The binder covers a mostly helical face of a 3CxxC-type domain-containing protein from Daphnia, where aromatic and aliphatic side chains mix with polar ones, bordered by loops and strands. The binder itself is an 89-residue minibinder that presents three helices to this surface.

Target sequence: MLLNVFLFSGLETFWQSAFAWFFRPYLNTYGHLWTLTPTELRPLSYPTWHTTIYSAKVRFLCQCKRGWTSMKGRVAFWFRVRQEGDQVLHEVIFKLFGQQCKVCNDSESSNESPFLTPLWYHEEIENAISSLASQVALTLYDANPEDCPSINRFRFSQSTSSSAVHHDTARCQVLIIPIIFDLP

Starting binder: SSYVVRKAKLMEDESEKAVDEVLANPGASEEEIREYFGEQAAEVADKVYDVVEPSGATKEQLAQFILSFMFFPLKMKRKAQAAANGESQ

The two are predicted to dock like this:
Amino acid sequence: MLLNVFLFSGLETFWQSAFAWFFRPYLNTYGHLWTLTPTELRPLSYPTWHTTIYSAKVRFLCQCKRGWTSMKGRVAFWFRVRQEGDQVLHEVIFKLFGQQCKVCNDSESSNESPFLTPLWYHEEIENAISSLASQVALTLYDANPEDCPSINRFRFSQSTSSSAVHHDTARCQVLIIPIIFDLP
Amino acid sequence: SSYVVRKAKLMEDESEKAVDEVLANPGASEEEIREYFGEQAAEVADKVYDVVEPSGATKEQLAQFILSFMFFPLKMKRKAQAAANGESQ
Repeated sequence: MLLNVFLFSGLETFWQSAFAWFFRPYLNTYGHLWTLTPTELRPLSYPTWHTTIYSAKVRFLCQCKRGWTSMKGRVAFWFRVRQEGDQVLHEVIFKLFGQQCKVCNDSESSNESPFLTPLWYHEEIENAISSLASQVALTLYDANPEDCPSINRFRFSQSTSSSAVHHDTARCQVLIIPIIFDLP
Repeated sequence: SSYVVRKAKLMEDESEKAVDEVLANPGASEEEIREYFGEQAAEVADKVYDVVEPSGATKEQLAQFILSFMFFPLKMKRKAQAAANGESQ
């Protein structure tokens, strides 16, 4: 559902562009070509994926013409290196977490309004991908934390501001899927 | 290794040339830019493919990766150019 809207909206193009840009050092230094693939589902747990979550300010627009800003937009990244025959694959898959429109969901007799695709700001996409690239370096390339700018930027703030809109956790896709922060 | 580094420099230099060519032609449509980048990315992929072959990528995947990262500096340079001219993004 959300994947099809994402693929046709043009947002994938910017995610792929930022990904290629921040992951080019792995190609340039080691000849490792990383791939980025969207998914609607958390990957099956074996073989092991490394997991990282990035939170950001995102916007939602409903077909009922309501729009709102969420300070708890989320993307989950899963990354790994795996052997396939004599080849070594470098993979990232990711999920953008959606939300339901409160008005449409409350007015439906079944309470089954769809999860809307989040609209990510370009700056937040850049920050999310830069953070992912640093996590990949730390996890799989034994990088020194001092050499990972996004990890070393303790002053780096998410694009957040005080929000007057109450976040309804009952309709948040993140709470329907297990919280990844508690994984090992 | 120095071979991987030299191929990376070739890829970076050719990609920058392609981005600069597009910036020098502000009348190009988005479709024309995508076609041009696609052609350039394919040519660069041919030249550097042996570096990524052990990782299981196809030449087409490499060309798509190169195409994708050409768009990032293009967008950033256009954003910077618009800001310097006082134009909206």

All structures and outcomes here are computed, with each design judged at its predicted interface, and none is measured. Mutations are always in the binder, and each candidate is built on and compared with the current lead, initially the starting design.

Problem: What does E12Q+F72L+K79I do to the current lead?

Solution: Computed binding goes down sharply, and no reliable pose emerges. In the lead, binder E12 in helix 1 forms a salt bridge with target R24 and a hydrogen bond with N28. Binder F72 in helix 3 rests against target F14, S17, A18, W21 and E126, while binder K79 has no lasting contact. Glutamine gives up the charge and leucine the aromatic ring, and either loss could matter.

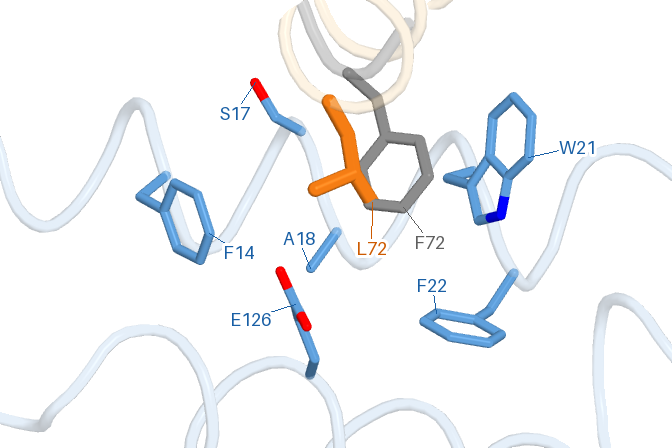
F72L beside target F14, W21 and E126, with the old side chain gray, the new one orange and target residues blue. The close-ups each come from a single predicted structure, whose polar contacts are dashed; the text goes by what most predictions agree on, which may be fewer bonds.

Problem: How does F72K fare on its own?

Solution: It is predicted to bind much worse, with no dependable placement on the target. Lysine could in principle pair with target E126, but that seems a poor exchange for a flat, nonpolar ring against target F14 and W21.

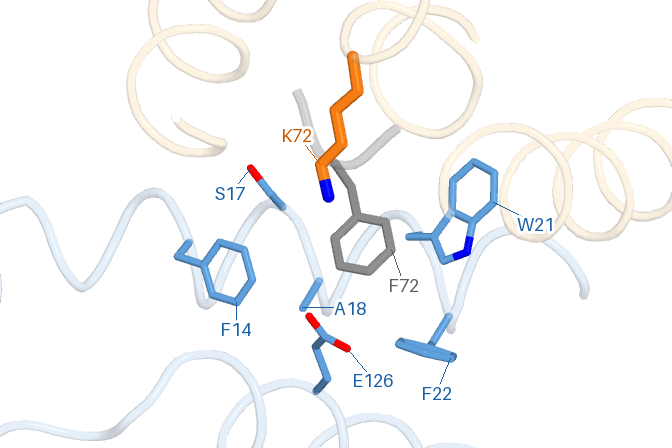
F72K among target F14, S17, A18, W21 and E126.

Problem: What follows from V52R+F65L?

Solution: The candidate comes out far behind in the prediction and has no convincing pose. Binder V52 in helix 2 normally touches target L27 and G31, and binder F65 in helix 3 lies across target A20, F23, R24, L27 and L33. Arginine brings charge to this largely nonpolar patch and leucine covers less of it, but their effects cannot be separated.

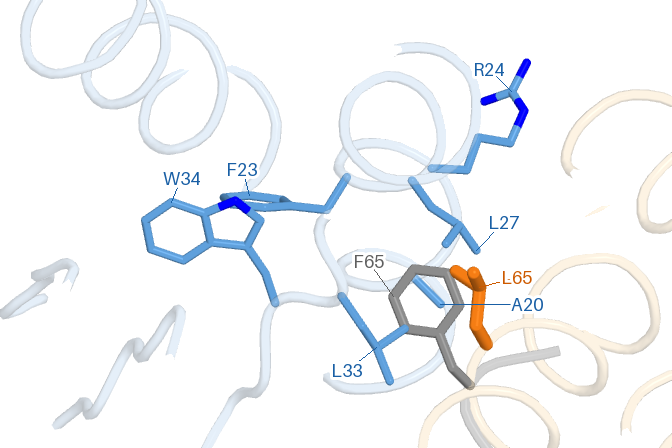
F65L with target A20, F23, R24, L27 and L33.

Problem: What happens with V52H+S55V, both in helix 2?

Solution: The modelled interface deteriorates badly, leaving the binder's position uncertain. Histidine puts a polar ring where valine meets target L27. Binder S55, which only grazes target G31, L33 and the strand around V88, loses its hydroxyl. Either mutation may be responsible.

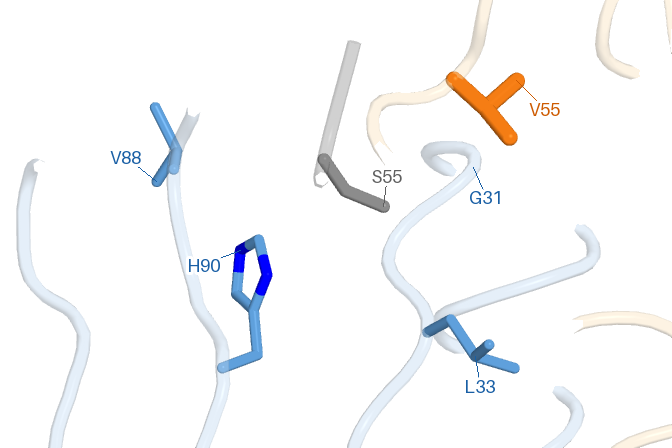
S55V near target G31, L33, V88 and H90.

Problem: How does S55N+F65Y compare with the lead?

Solution: By the model it is much less likely to bind, and no pose is trustworthy. Asparagine lengthens the polar side chain near target G31, while tyrosine adds a hydroxyl to the ring that lies on target F23 and L27. This pair alone cannot show which matters more.

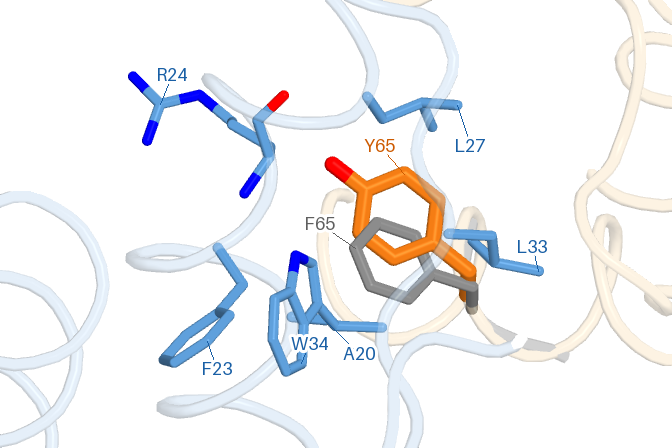
F65Y beside target A20, F23, R24, L27 and L33.

Problem: What is the effect of G56L, in the loop after helix 2?

Solution: Computed binding is about unchanged, and the lead stays. Binder G56 only brushes target Q87, V88 and L89, whereas the leucine contacts target N4 in a different pose. The similar result therefore does not show that leucine fits the original arrangement.

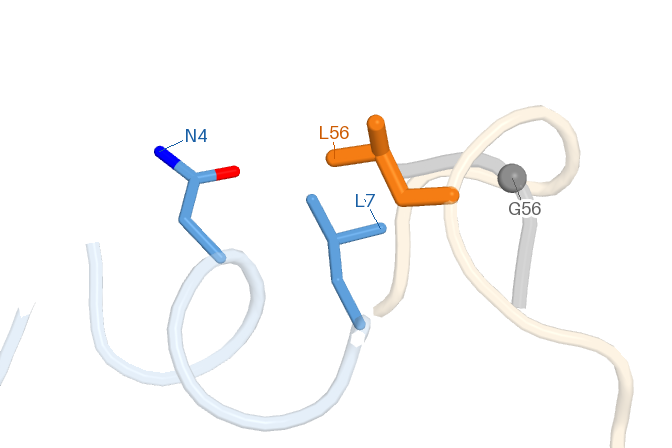
G56L with target N4 and L7.

Problem: Where does A8K+G56H land?

Solution: It falls far behind in the prediction, without a settled pose. Binder A8 in helix 1 sits against target N28, where a long, charged lysine may not fit. Histidine also replaces the flexible glycine near target Q87, so the cause remains open.

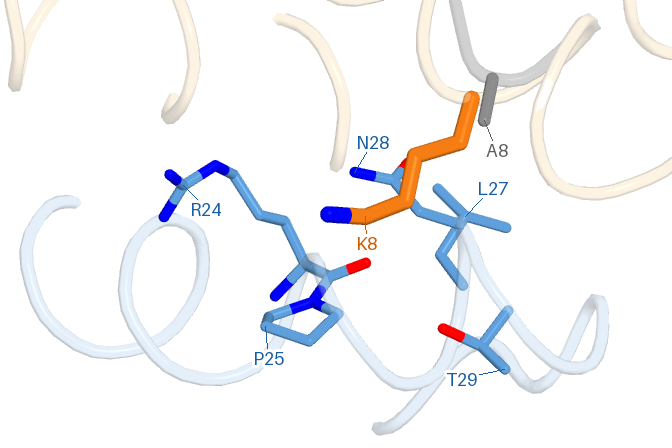
A8K near target R24, L27, N28 and T29.

Problem: What does the loop mutation A57I do?

Solution: The candidate comes out roughly level in the prediction and is not kept. Binder A57 rests on target L33, but the isoleucine has no persistent contact and the binder sits differently. The extra hydrocarbon brings no evident gain.

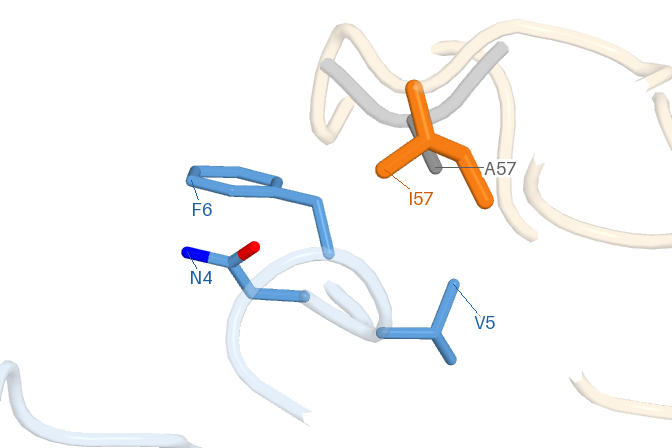
A57I with target N4, V5 and F6.

Problem: How does F65Y behave alone?

Solution: Computed binding drops steeply, and the model finds no reliable pose. The only addition is a hydroxyl, which may crowd the patch around target F23, L27 and L33 or be buried without a partner. This mutation would suffice to explain the S55N+F65Y result. Together with the leucine candidate, it suggests a close fit for phenylalanine.

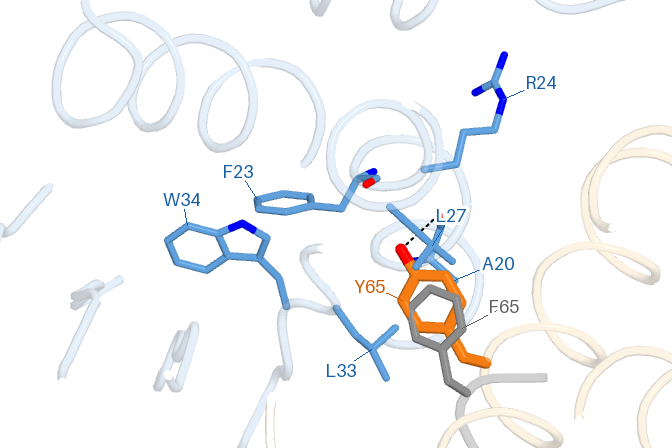
F65Y among target F23, L27, L33 and W34.

Problem: What comes of S55F?

Solution: It is predicted to bind far worse and cannot be placed with confidence. Serine makes only slight contact between the target's G31 loop and V88 strand, yet that need not mean there is spare room. The ring may be too large, or the hydroxyl may be missed.

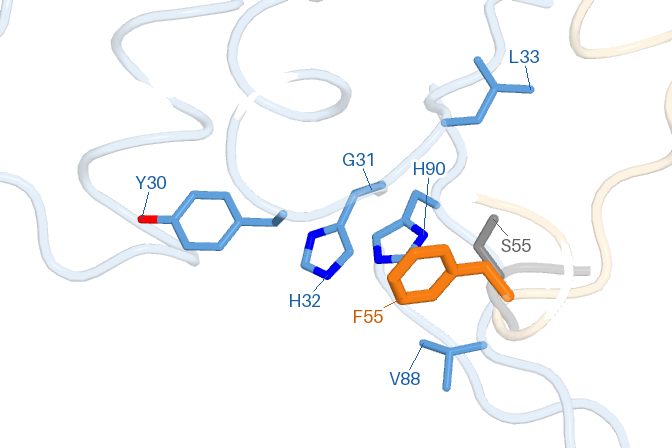
S55F beside target G31, H32, L33, V88 and H90.

Problem: How does Q61E+F65Y, both in helix 3, turn out?

Solution: The modelled interface deteriorates severely, with no credible pose. Binder Q61 only skims target L33, and glutamate would put a charge beside that leucine. Since F65Y causes a large drop alone, all this shows is that Q61E does not rescue it.

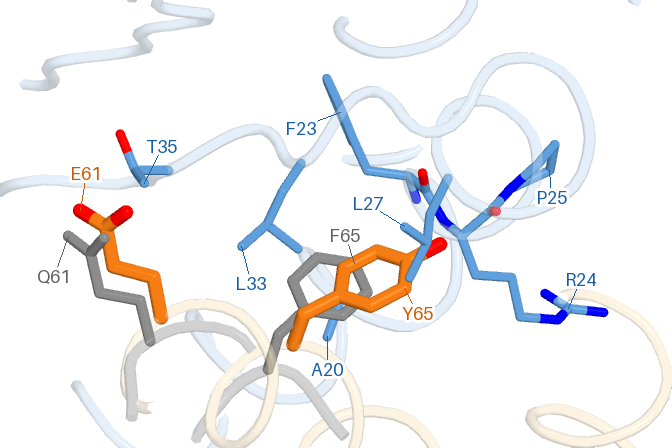
Q61E+F65Y with target F23, R24, L27, L33 and T35.

Problem: What does A8D do in helix 1?

Solution: The candidate is far less likely to bind, by the model, and its pose is unresolved. Aspartate replaces the methyl group that meets target N28 with a larger, charged group that is also less favorable in a helix. Both this and the lysine candidate fit a preference for a small, neutral residue.

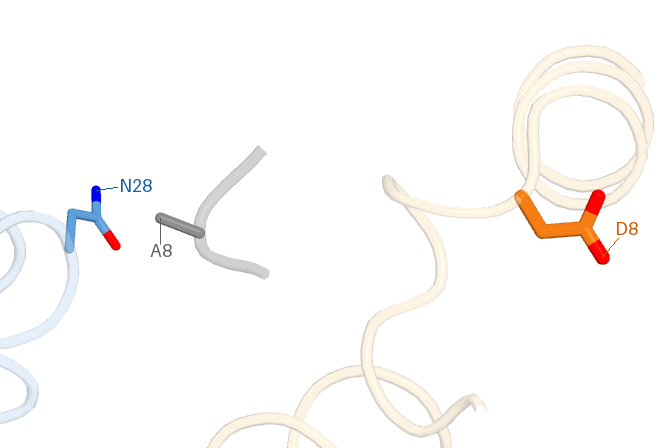
A8D next to target N28.

Problem: What results from M11Y+G56F+S68V?

Solution: Computed binding goes down heavily, and no firm pose remains. Binder M11 in helix 1 normally leans on target L27. Binder S68 in helix 3 touches target Q16 and has a hydrogen bond with S17 that involves the backbone. All three replacements add bulk, including phenylalanine in the loop near target V88, so crowding is plausible but cannot be pinned on any one.

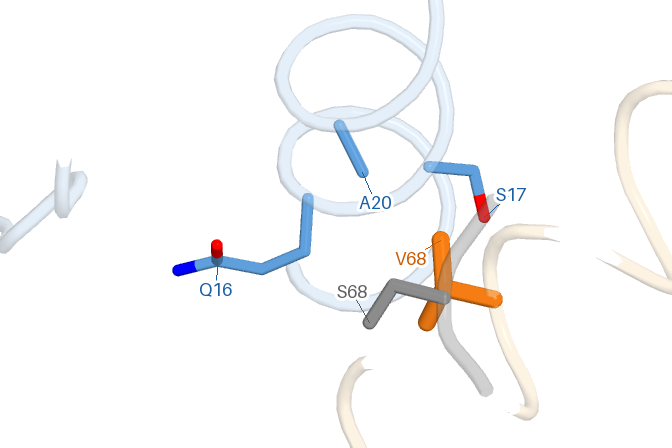
S68V with target Q16, S17 and A20.

Problem: How does V51I+L62M+F72R perform?

Solution: It trails the lead by a wide margin in the prediction and lacks a dependable pose. Binder V51 hardly reaches target G31, and binder L62 rests on target L33. Both stay nonpolar, whereas arginine puts a charge beside target F14 and W21. The F72K result makes F72R the likeliest cause, though it is not isolated.

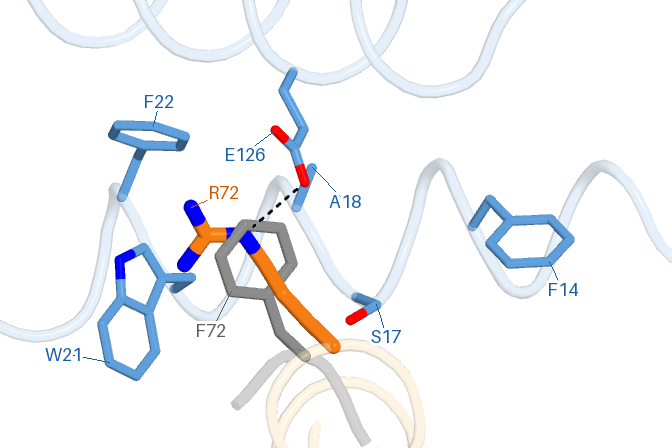
F72R among target F14, S17, A18, W21 and E126.

Problem: What is the effect of E43K in helix 2?

Solution: Computed binding goes up, and the candidate becomes the current lead. Neither glutamate nor lysine has a lasting target contact here, and binder V4 even loses its contact with target T29. The contacts do not explain the gain, though the charge reversal might act indirectly.

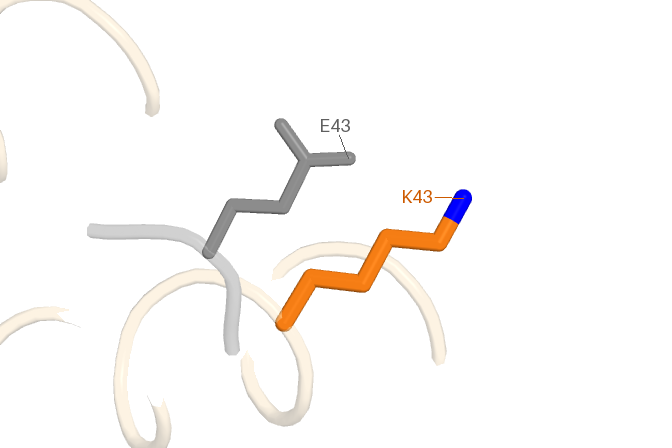
E43K, with no target residue close enough to be drawn.

Problem: With E43K in place, what does K9I+E53K+K75G do?

Solution: It comes out ahead in the prediction, and all three mutations carry forward. Binder positions 9 and 53 have no steady target contact before or after. Glycine at 75 gives up the lysine's contacts with target F14 and H122, while neighboring binder M76 gains one with target W21. Methionine suits an aromatic surface, so that contact may help, but no single mutation can be credited.

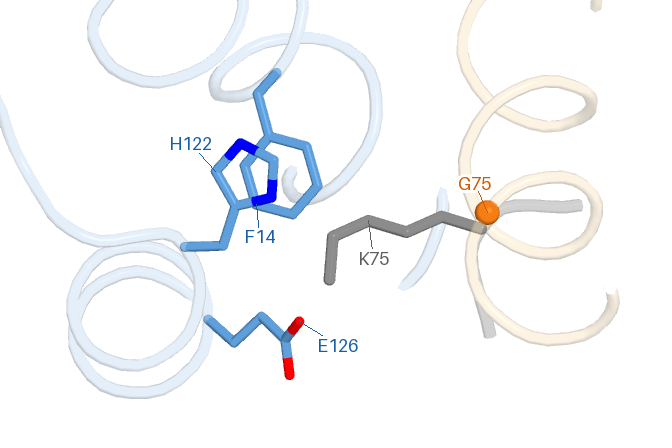
K75G near target F14, H122 and E126.

Problem: What happens when S55T+L67K is added to the current lead?

Solution: The modelled interface improves greatly, and this candidate takes the lead. In the preceding lead, binder S55 hydrogen-bonds to the backbone of target G31. T55 instead makes a backbone-to-backbone hydrogen bond with target V88, and binder V4 regains target T29. Position 67 has no steady target contact as either leucine or lysine. Threonine stays small and, unlike valine, asparagine or phenylalanine, keeps a hydroxyl, which may help seat the end of helix 2. Its share of the gain cannot be separated from that of L67K.

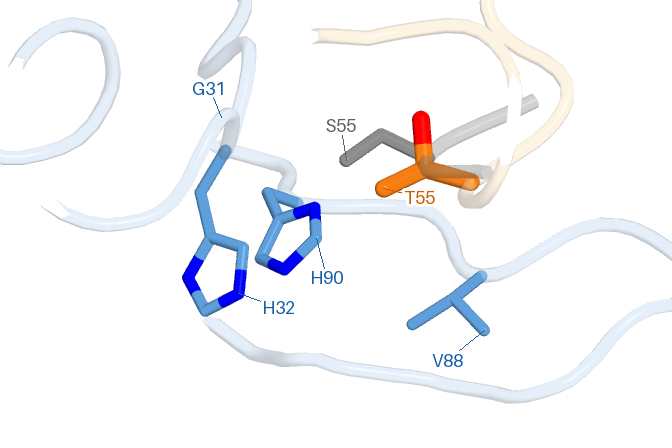
S55T with target G31, H32, V88 and H90.

The best design overall carries K9I+E43K+E53K+S55T+L67K+K75G. It is predicted to bind far better than the start, with a confidently modelled interface.

Final binder: SSYVVRKAILMEDESEKAVDEVLANPGASEEEIREYFGEQAAKVADKVYDVVKPTGATKEQLAQFIKSFMFFPLGMKRKAQAAANGESQ

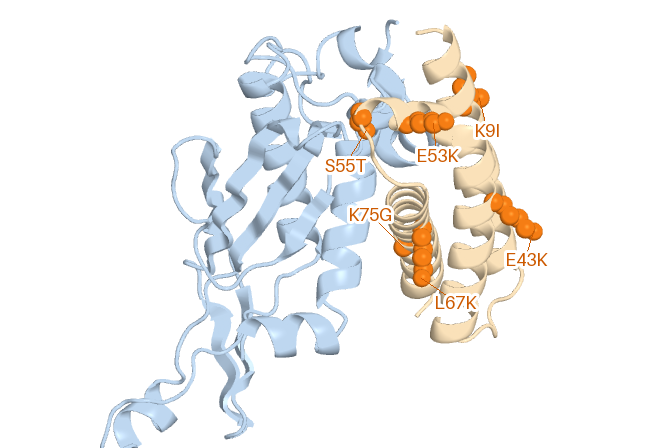
The whole final complex, with the target pale blue, the binder pale orange and side chains that differ from the start as orange spheres.

The predictions favor a nonpolar, aromatic core on binder helix 3. That means phenylalanine at 65 against target A20, F23, R24, L27 and L33, and at 72 against target F14 and W21. Binder F69, P73 and M76 also cover target W21, while binder A57 and L62 cover target L33. F69, P73 and M76 are never varied, so their value is inferred from contacts alone.

Along helix 1, the favored design keeps a small alanine at 8 against target N28, methionine at 11 on target L27, and glutamate at 12 for target R24 and N28. Binder D13 and E16 add salt bridges to target R155. At the target's strand, it has a small hydroxyl-bearing threonine at 55 bonded through the backbone to V88, and glycine at 56 in a backbone hydrogen bond with Q87.

The clearest things to avoid, by the model, are lysine at binder position 72, tyrosine at 65, aspartate at 8 and phenylalanine at 55. Larger nonpolar residues at 56 or 57 shift the pose without predicted benefit. Positions away from the interface deserve attention too, since every candidate that improves computed binding changes at least one to lysine, although only E43K shows that effect alone.